A binder for this site has to satisfy two kinds of surface at once: loops that mix aromatic rings with charges and exposed backbone, and helices that offer largely nonpolar side chains. The loops call for well-placed hydrogen bonds and the helices for a close fit. The target is a Streptomyces peptidoglycan/xylan/chitin deacetylase of the PgdA/CDA1 family.

Target sequence: MTASRQGPLVLMYHGVGRRSGQEDPFNLFVSPDRLHGQLTALLRRGWTPLTLEQYLHRTAPRRSVLLTFDDGYRAMVDEGLPILRELNVPATVFVLSGLLGGRSRWMTEMPDEALVDAEDVARLVRAGLDVECHGWDHRCLTAADPTTLVRNVVDAARALRDLTGRRPRAFAYPYGEHDATARRAVAEAGFEVAFSTHHGGGRYAVPRVDVNSTDTDTTFRIKTLRGYPAMRRVTGRVPALRPALHSLIGRAARH

The starting design is a 65-residue minibinder with two helices joined by a loop, and its second helix supplies most of the interface.

Starting sequence: SKKARRVIREFFRELRGLIKEYKRKVRNVRKSNDSGLNKRYYIKHFTEQYNGQVFLLTIFKLAQL

Each round compares a variant with the template, the best design so far. Every verdict reflects how a computed structure portrays the interface, and nothing here is measured in a laboratory.

Round 1 makes the change Ala4→Pro, which is predicted to be harmless. Position 4 lies at the beginning of the binder's first helix, and neither residue keeps a lasting contact with the target. Proline usually disrupts helices because it lacks a backbone amide hydrogen, but a first turn can often accommodate it, which may explain the tolerance. The starting design remains the template.

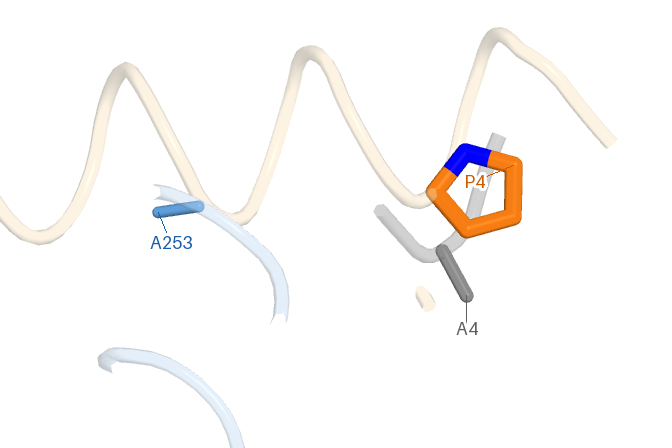
Ala4→Pro is shown near target Ala253, with the old side chain in gray, the new one in orange and the target in blue. Throughout, dashed lines are the polar contacts of just the one model drawn; the text counts only contacts that most of the models share.

Round 2 tries Asp34→Tyr, and the predicted effect is neutral. In the binder's loop, aspartate hydrogen-bonds to target Thr108 and rests against it. Tyrosine gives up those contacts and leans on the neighboring Glu109 instead. The new packing may roughly repay the lost hydrogen bond, and the template keeps its aspartate.

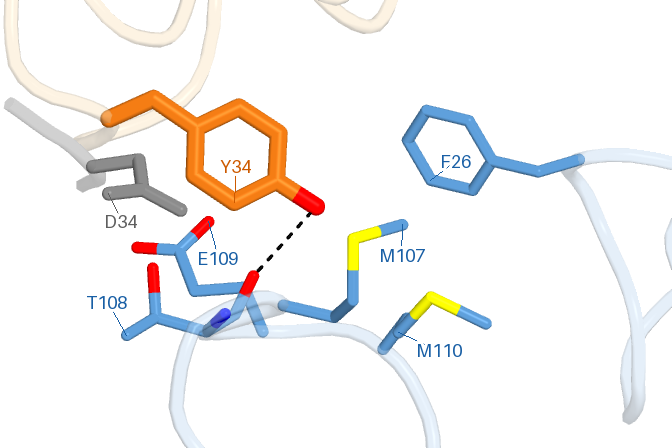
Asp34→Tyr is shown with target Phe26 and the stretch from Met107 to Met110.

In round 3, Ala4→Ile comes out level with the template by the score. The larger side chain still finds no lasting partner on the target. Farther along, binder Asn38 gains packing against target Met107, without evident benefit. Position 4 appears to matter little to this interface, and alanine stays.

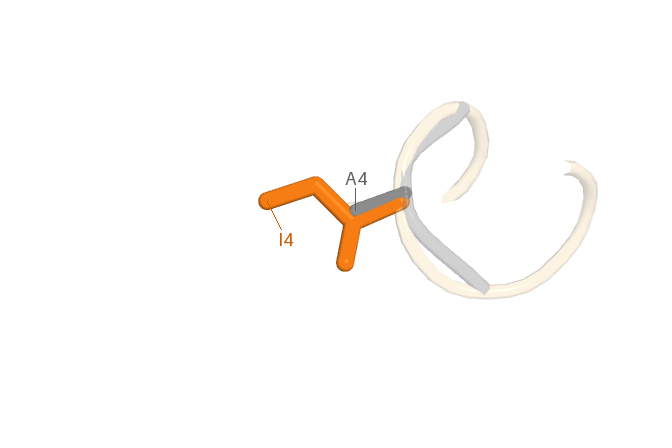
Ala4→Ile is shown with the old binder overlaid on the new pose and no target residue near enough to draw.

Round 4 combines Leu15→Gln + Phe46→Asp and is predicted to impair binding severely. In the template, Phe46 on the second helix lies against target Pro25 and Phe26, while Leu15 on the first has no regular target contact. The variant cannot be placed on the target with confidence, so its contacts are unknown. A carboxylate is probably a poor partner for those nonpolar rings, and glutamine might weaken the binder's own packing, but the two effects cannot be separated. Neither change is kept.

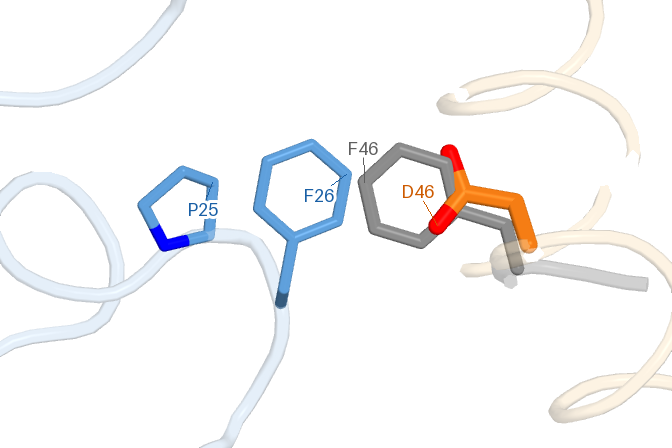
Phe46→Asp is shown beside target Pro25 and Phe26.

Round 5 tests Tyr42→Ala, which is predicted to be helpful. The tyrosine, on the second helix, touches target Phe26, Met107 and Glu109 and hydrogen-bonds to the backbone of Thr108. Alanine retains only the Phe26 contact, but binder Asn38 now meets target Met107 and binder Ile8 reaches target Ile249. A plausible reading is that the bulky ring crowds the target's loops and its removal lets the whole binder settle. A residue with many contacts can still be a liability. This variant becomes the template.

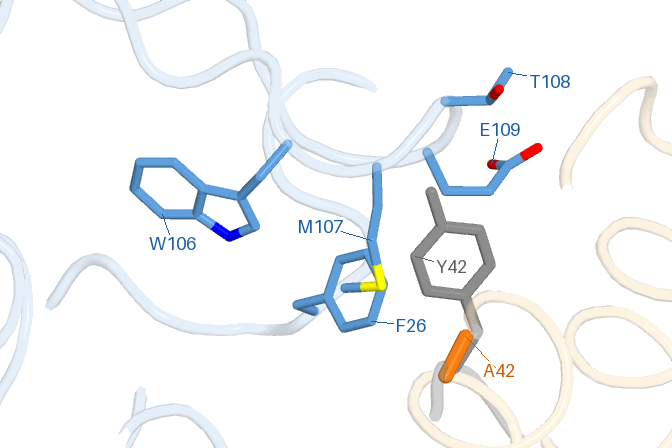
Tyr42→Ala is shown among target Phe26, Trp106, Met107, Thr108 and Glu109.

Round 6 pairs Asp34→Asn + Leu62→Tyr, and the result is inferior by the score. Asparagine preserves the loop's contacts with target Thr108, which in this template include a backbone hydrogen bond, and adds a bond to Glu109. Near the end of the second helix, Tyr62 loses the contact that leucine makes with target Leu248. Binder Phe46 also slips off target Pro25. The lost packing may outweigh the added bond, although neither change is tested alone. Both are dropped.

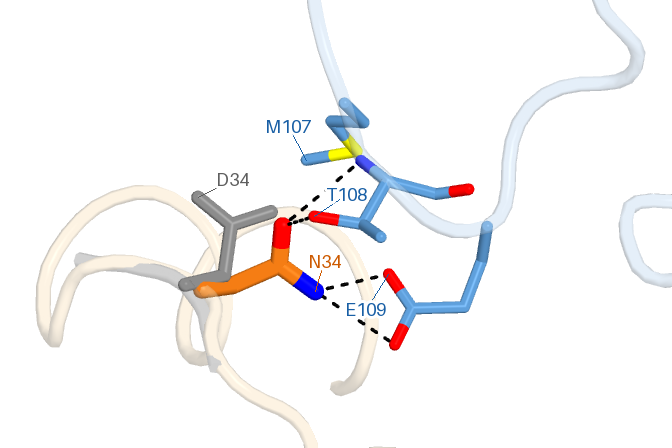
Asp34→Asn is shown next to target Met107, Thr108 and Glu109.

With Asn38→Met + Gln53→Thr in round 7, the predicted effect is strongly negative. Both positions are on the second helix. Methionine still touches target Met107 but cannot reproduce asparagine's hydrogen bond to the backbone of target Trp106, and the shorter threonine loses glutamine's contact with target Thr214.

The binder also shifts. Its Phe11 moves onto target Thr218 and Thr219 and its Leu18 onto Thr214, while its Ile8 leaves target Ile249 and its Asp34 loses the hydrogen bonds to Thr108. One or both of the replaced amides probably help set the binder's orientation. The template is unchanged.

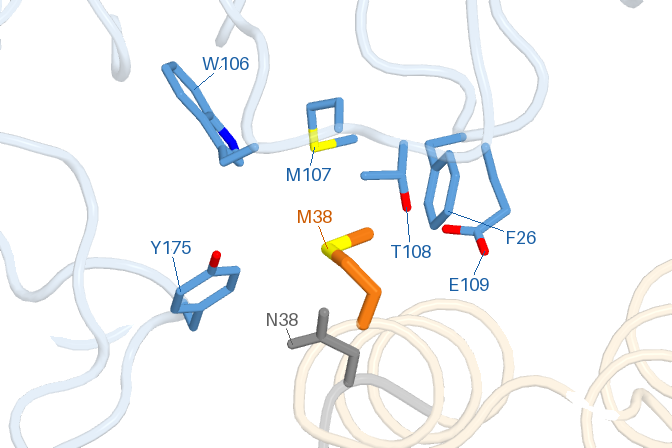
Asn38→Met is shown with target Phe26, Tyr175 and the stretch from Trp106 to Glu109.

Round 8 introduces Phe12→Leu + Asp34→His, a pair predicted to be very harmful. On the first helix, Phe12 only grazes target Ile249, and leucine has no lasting contact. Histidine abandons target Thr108 to bond with and lie against Glu109. The binder shifts much as in round 7, also parting its Asn38 from the backbone of target Trp106 and its Tyr41 from target Cys140. Since round 2 tolerates losing Thr108, albeit on an earlier template, histidine cannot simply take the blame; Phe12 may support the binder's own fold. Neither change goes forward.

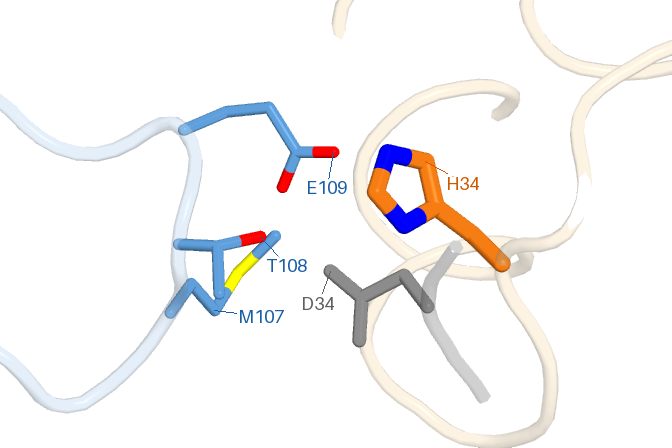
Asp34→His is shown alongside target Met107, Thr108 and Glu109.

In round 9, Ser1→Tyr + Leu56→Tyr is predicted to impair binding. At the binder's tip, Tyr1 loses serine's faint contact with target His255. On the second helix, Leu56 sits against target Thr219 and Ile222. Tyrosine keeps both, reaches Lys223 and Tyr228, and hydrogen-bonds to the latter. Meanwhile binder Tyr41 gains target Glu177, but binder Phe46 loses target Pro25. The added contacts do not explain the decline, though the larger ring may nudge the helix out of its preferred seat. The template stands.

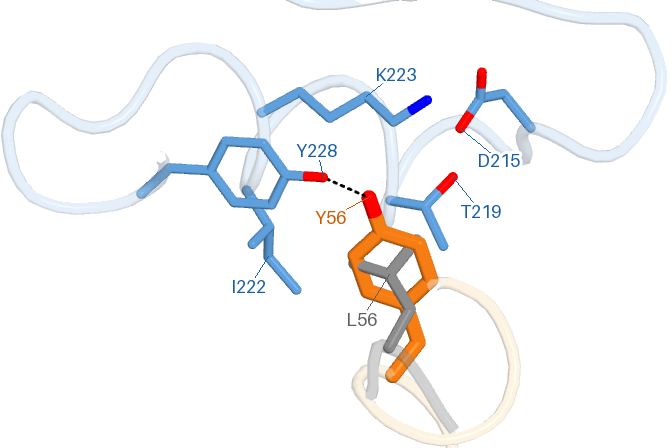
Leu56→Tyr is shown among target Asp215, Thr219, Ile222, Lys223 and Tyr228.

Round 10 tries Lys44→His + Leu56→Tyr, which is far inferior by the score. Tyr56 makes the same contacts as in round 9. On the same helix, Lys44 forms a salt bridge with target Glu177, whereas histidine, shorter and mostly uncharged, finds no partner. New packing of binder Tyr41 on Glu177 and binder Asn51 on target Arg242 does not compensate. Because both rounds share Tyr56, the steeper fall here suggests that the salt bridge matters. Both changes are discarded.

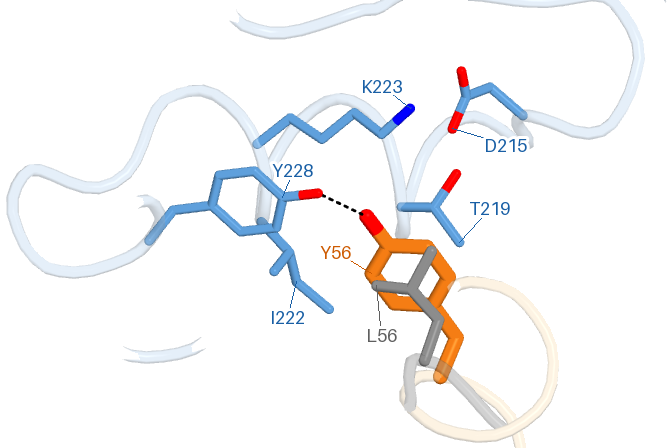
Leu56→Tyr is shown in this variant with target Asp215, Thr219, Ile222, Lys223 and Tyr228.

Round 11 makes the single change Val29→Ala, and its predicted effect is sharply negative. Valine, late in the first helix, only brushes target Glu109, and alanine has no regular contact. Yet the binder shifts as in round 7: its Phe11 and Leu18 move onto the target's threonines, its Ile8 leaves Ile249, and its Asp34 loses the bonds to Thr108. So faint a direct contact hardly explains this. Valine may instead brace the binder where its helices turn back on each other. It stays in the template.

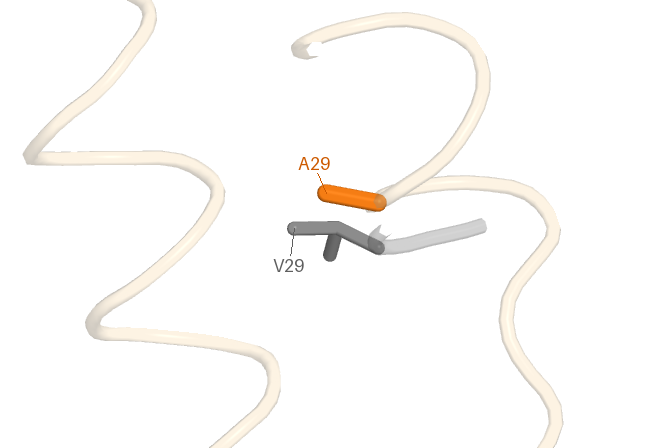
Val29→Ala is shown with the old binder superimposed on the new pose and no target residue within drawing range.

Round 12 combines Tyr41→Leu + Phe60→Ile and is predicted to improve binding. Toward one end of the second helix, leucine keeps tyrosine's contacts with target Cys140 and Tyr175 and adds Glu177. Toward the other, isoleucine keeps phenylalanine's contact with target Thr218 and adds Ile222. Compact branched side chains may fit these surfaces better than flat rings do, although the credit cannot be divided between them. Both changes enter the template.

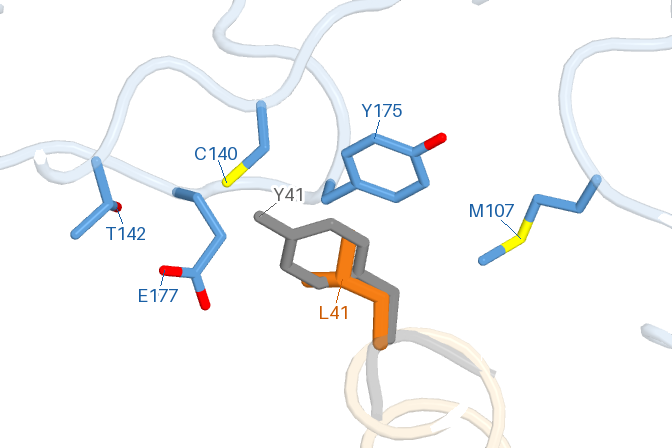
Tyr41→Leu is shown with target Met107, Cys140, Thr142, Tyr175 and Glu177.

For Phe11→Tyr + Phe46→His in round 13, the predicted effect is neutral. On the first helix, Tyr11 retains phenylalanine's packing against target Ile249 and also touches and hydrogen-bonds to target His246. Binder His46 lies against target Phe26, as phenylalanine does. Set beside round 4, this hints that position 46 accepts a polar ring more readily than a carboxylate, though each variant carries a second change. The template keeps both phenylalanines.

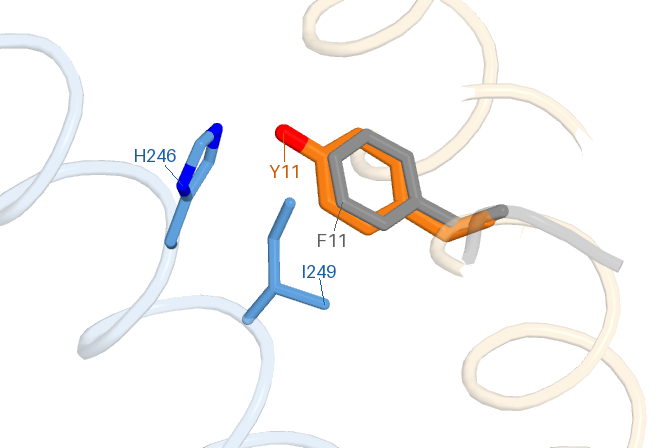
Phe11→Tyr is shown beside target His246 and Ile249.

Round 14 tests Lys25→Leu, which is predicted to be harmless. Lysine reaches from the first helix to hydrogen-bond with the backbone of target Pro25, while leucine only skims that residue. A bond made by a flexible lysine in competition with water may be worth little, which would explain the indifference. Lysine is retained.

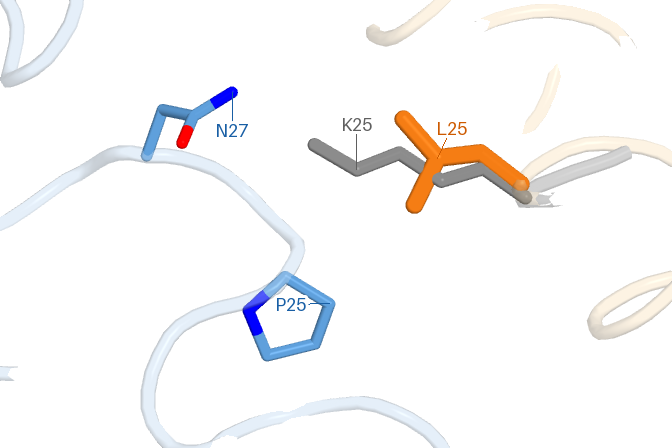
Lys25→Leu is shown near target Pro25 and Asn27.

In round 15, Leu62→Ile is about equal by the score. In the current template, Leu62 no longer holds a contact with the target, and isoleucine makes none either. Exchanging similar side chains near the end of a helix probably disturbs little, and the change is not adopted.

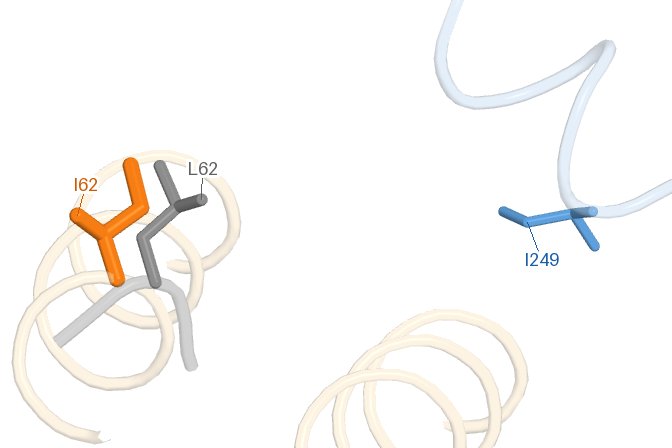
Leu62→Ile is shown with target Ile249.

The best design overall is the template from round 12, carrying Tyr41→Leu + Tyr42→Ala + Phe60→Ile. It is far superior to the start by the score, and its interface is predicted with confidence.

Final sequence: SKKARRVIREFFRELRGLIKEYKRKVRNVRKSNDSGLNKRLAIKHFTEQYNGQVFLLTIIKLAQL

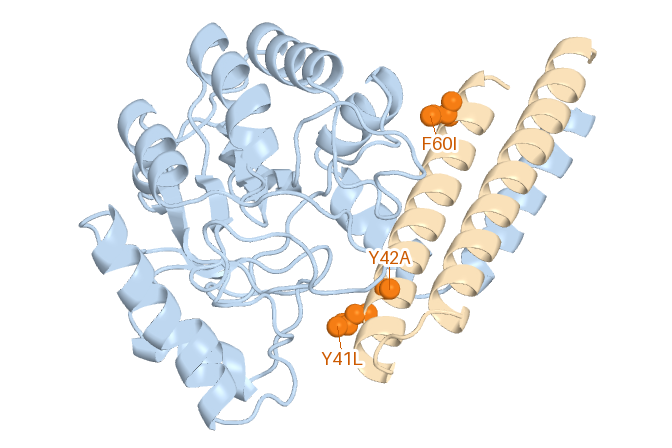
The final complex is shown with the target in pale blue, the binder in pale orange and the side chains that differ from the start as orange spheres.

The predictions favor a binder whose second helix presents modestly sized nonpolar side chains at several points: leucine at 41 against target Cys140 and Tyr175, alanine at 42 against Phe26 and Met107, and leucine at 56 and isoleucine at 60 around Ile222. Rings still have a place, with binder position 46 on target Phe26 and the untested binder Phe55 among target Tyr228, Met231, Arg232 and Thr235.

The favored polar contacts join binder Lys44 to target Glu177, binder Asn38 to the Trp106 backbone and binder Asp34 to Thr108, with binder Gln53 resting on Thr214, although the evidence comes mostly from paired changes. The binder's His45, Glu48, Gln49 and Asn51 add modelled hydrogen bonds but are never varied. The predictions also favor keeping binder Val29, and possibly Phe12, despite their slight contact with the target. They argue against tyrosine at binder position 42 and, less directly, against tyrosine at 56, aspartate at 46 and loss of the positive charge at 44.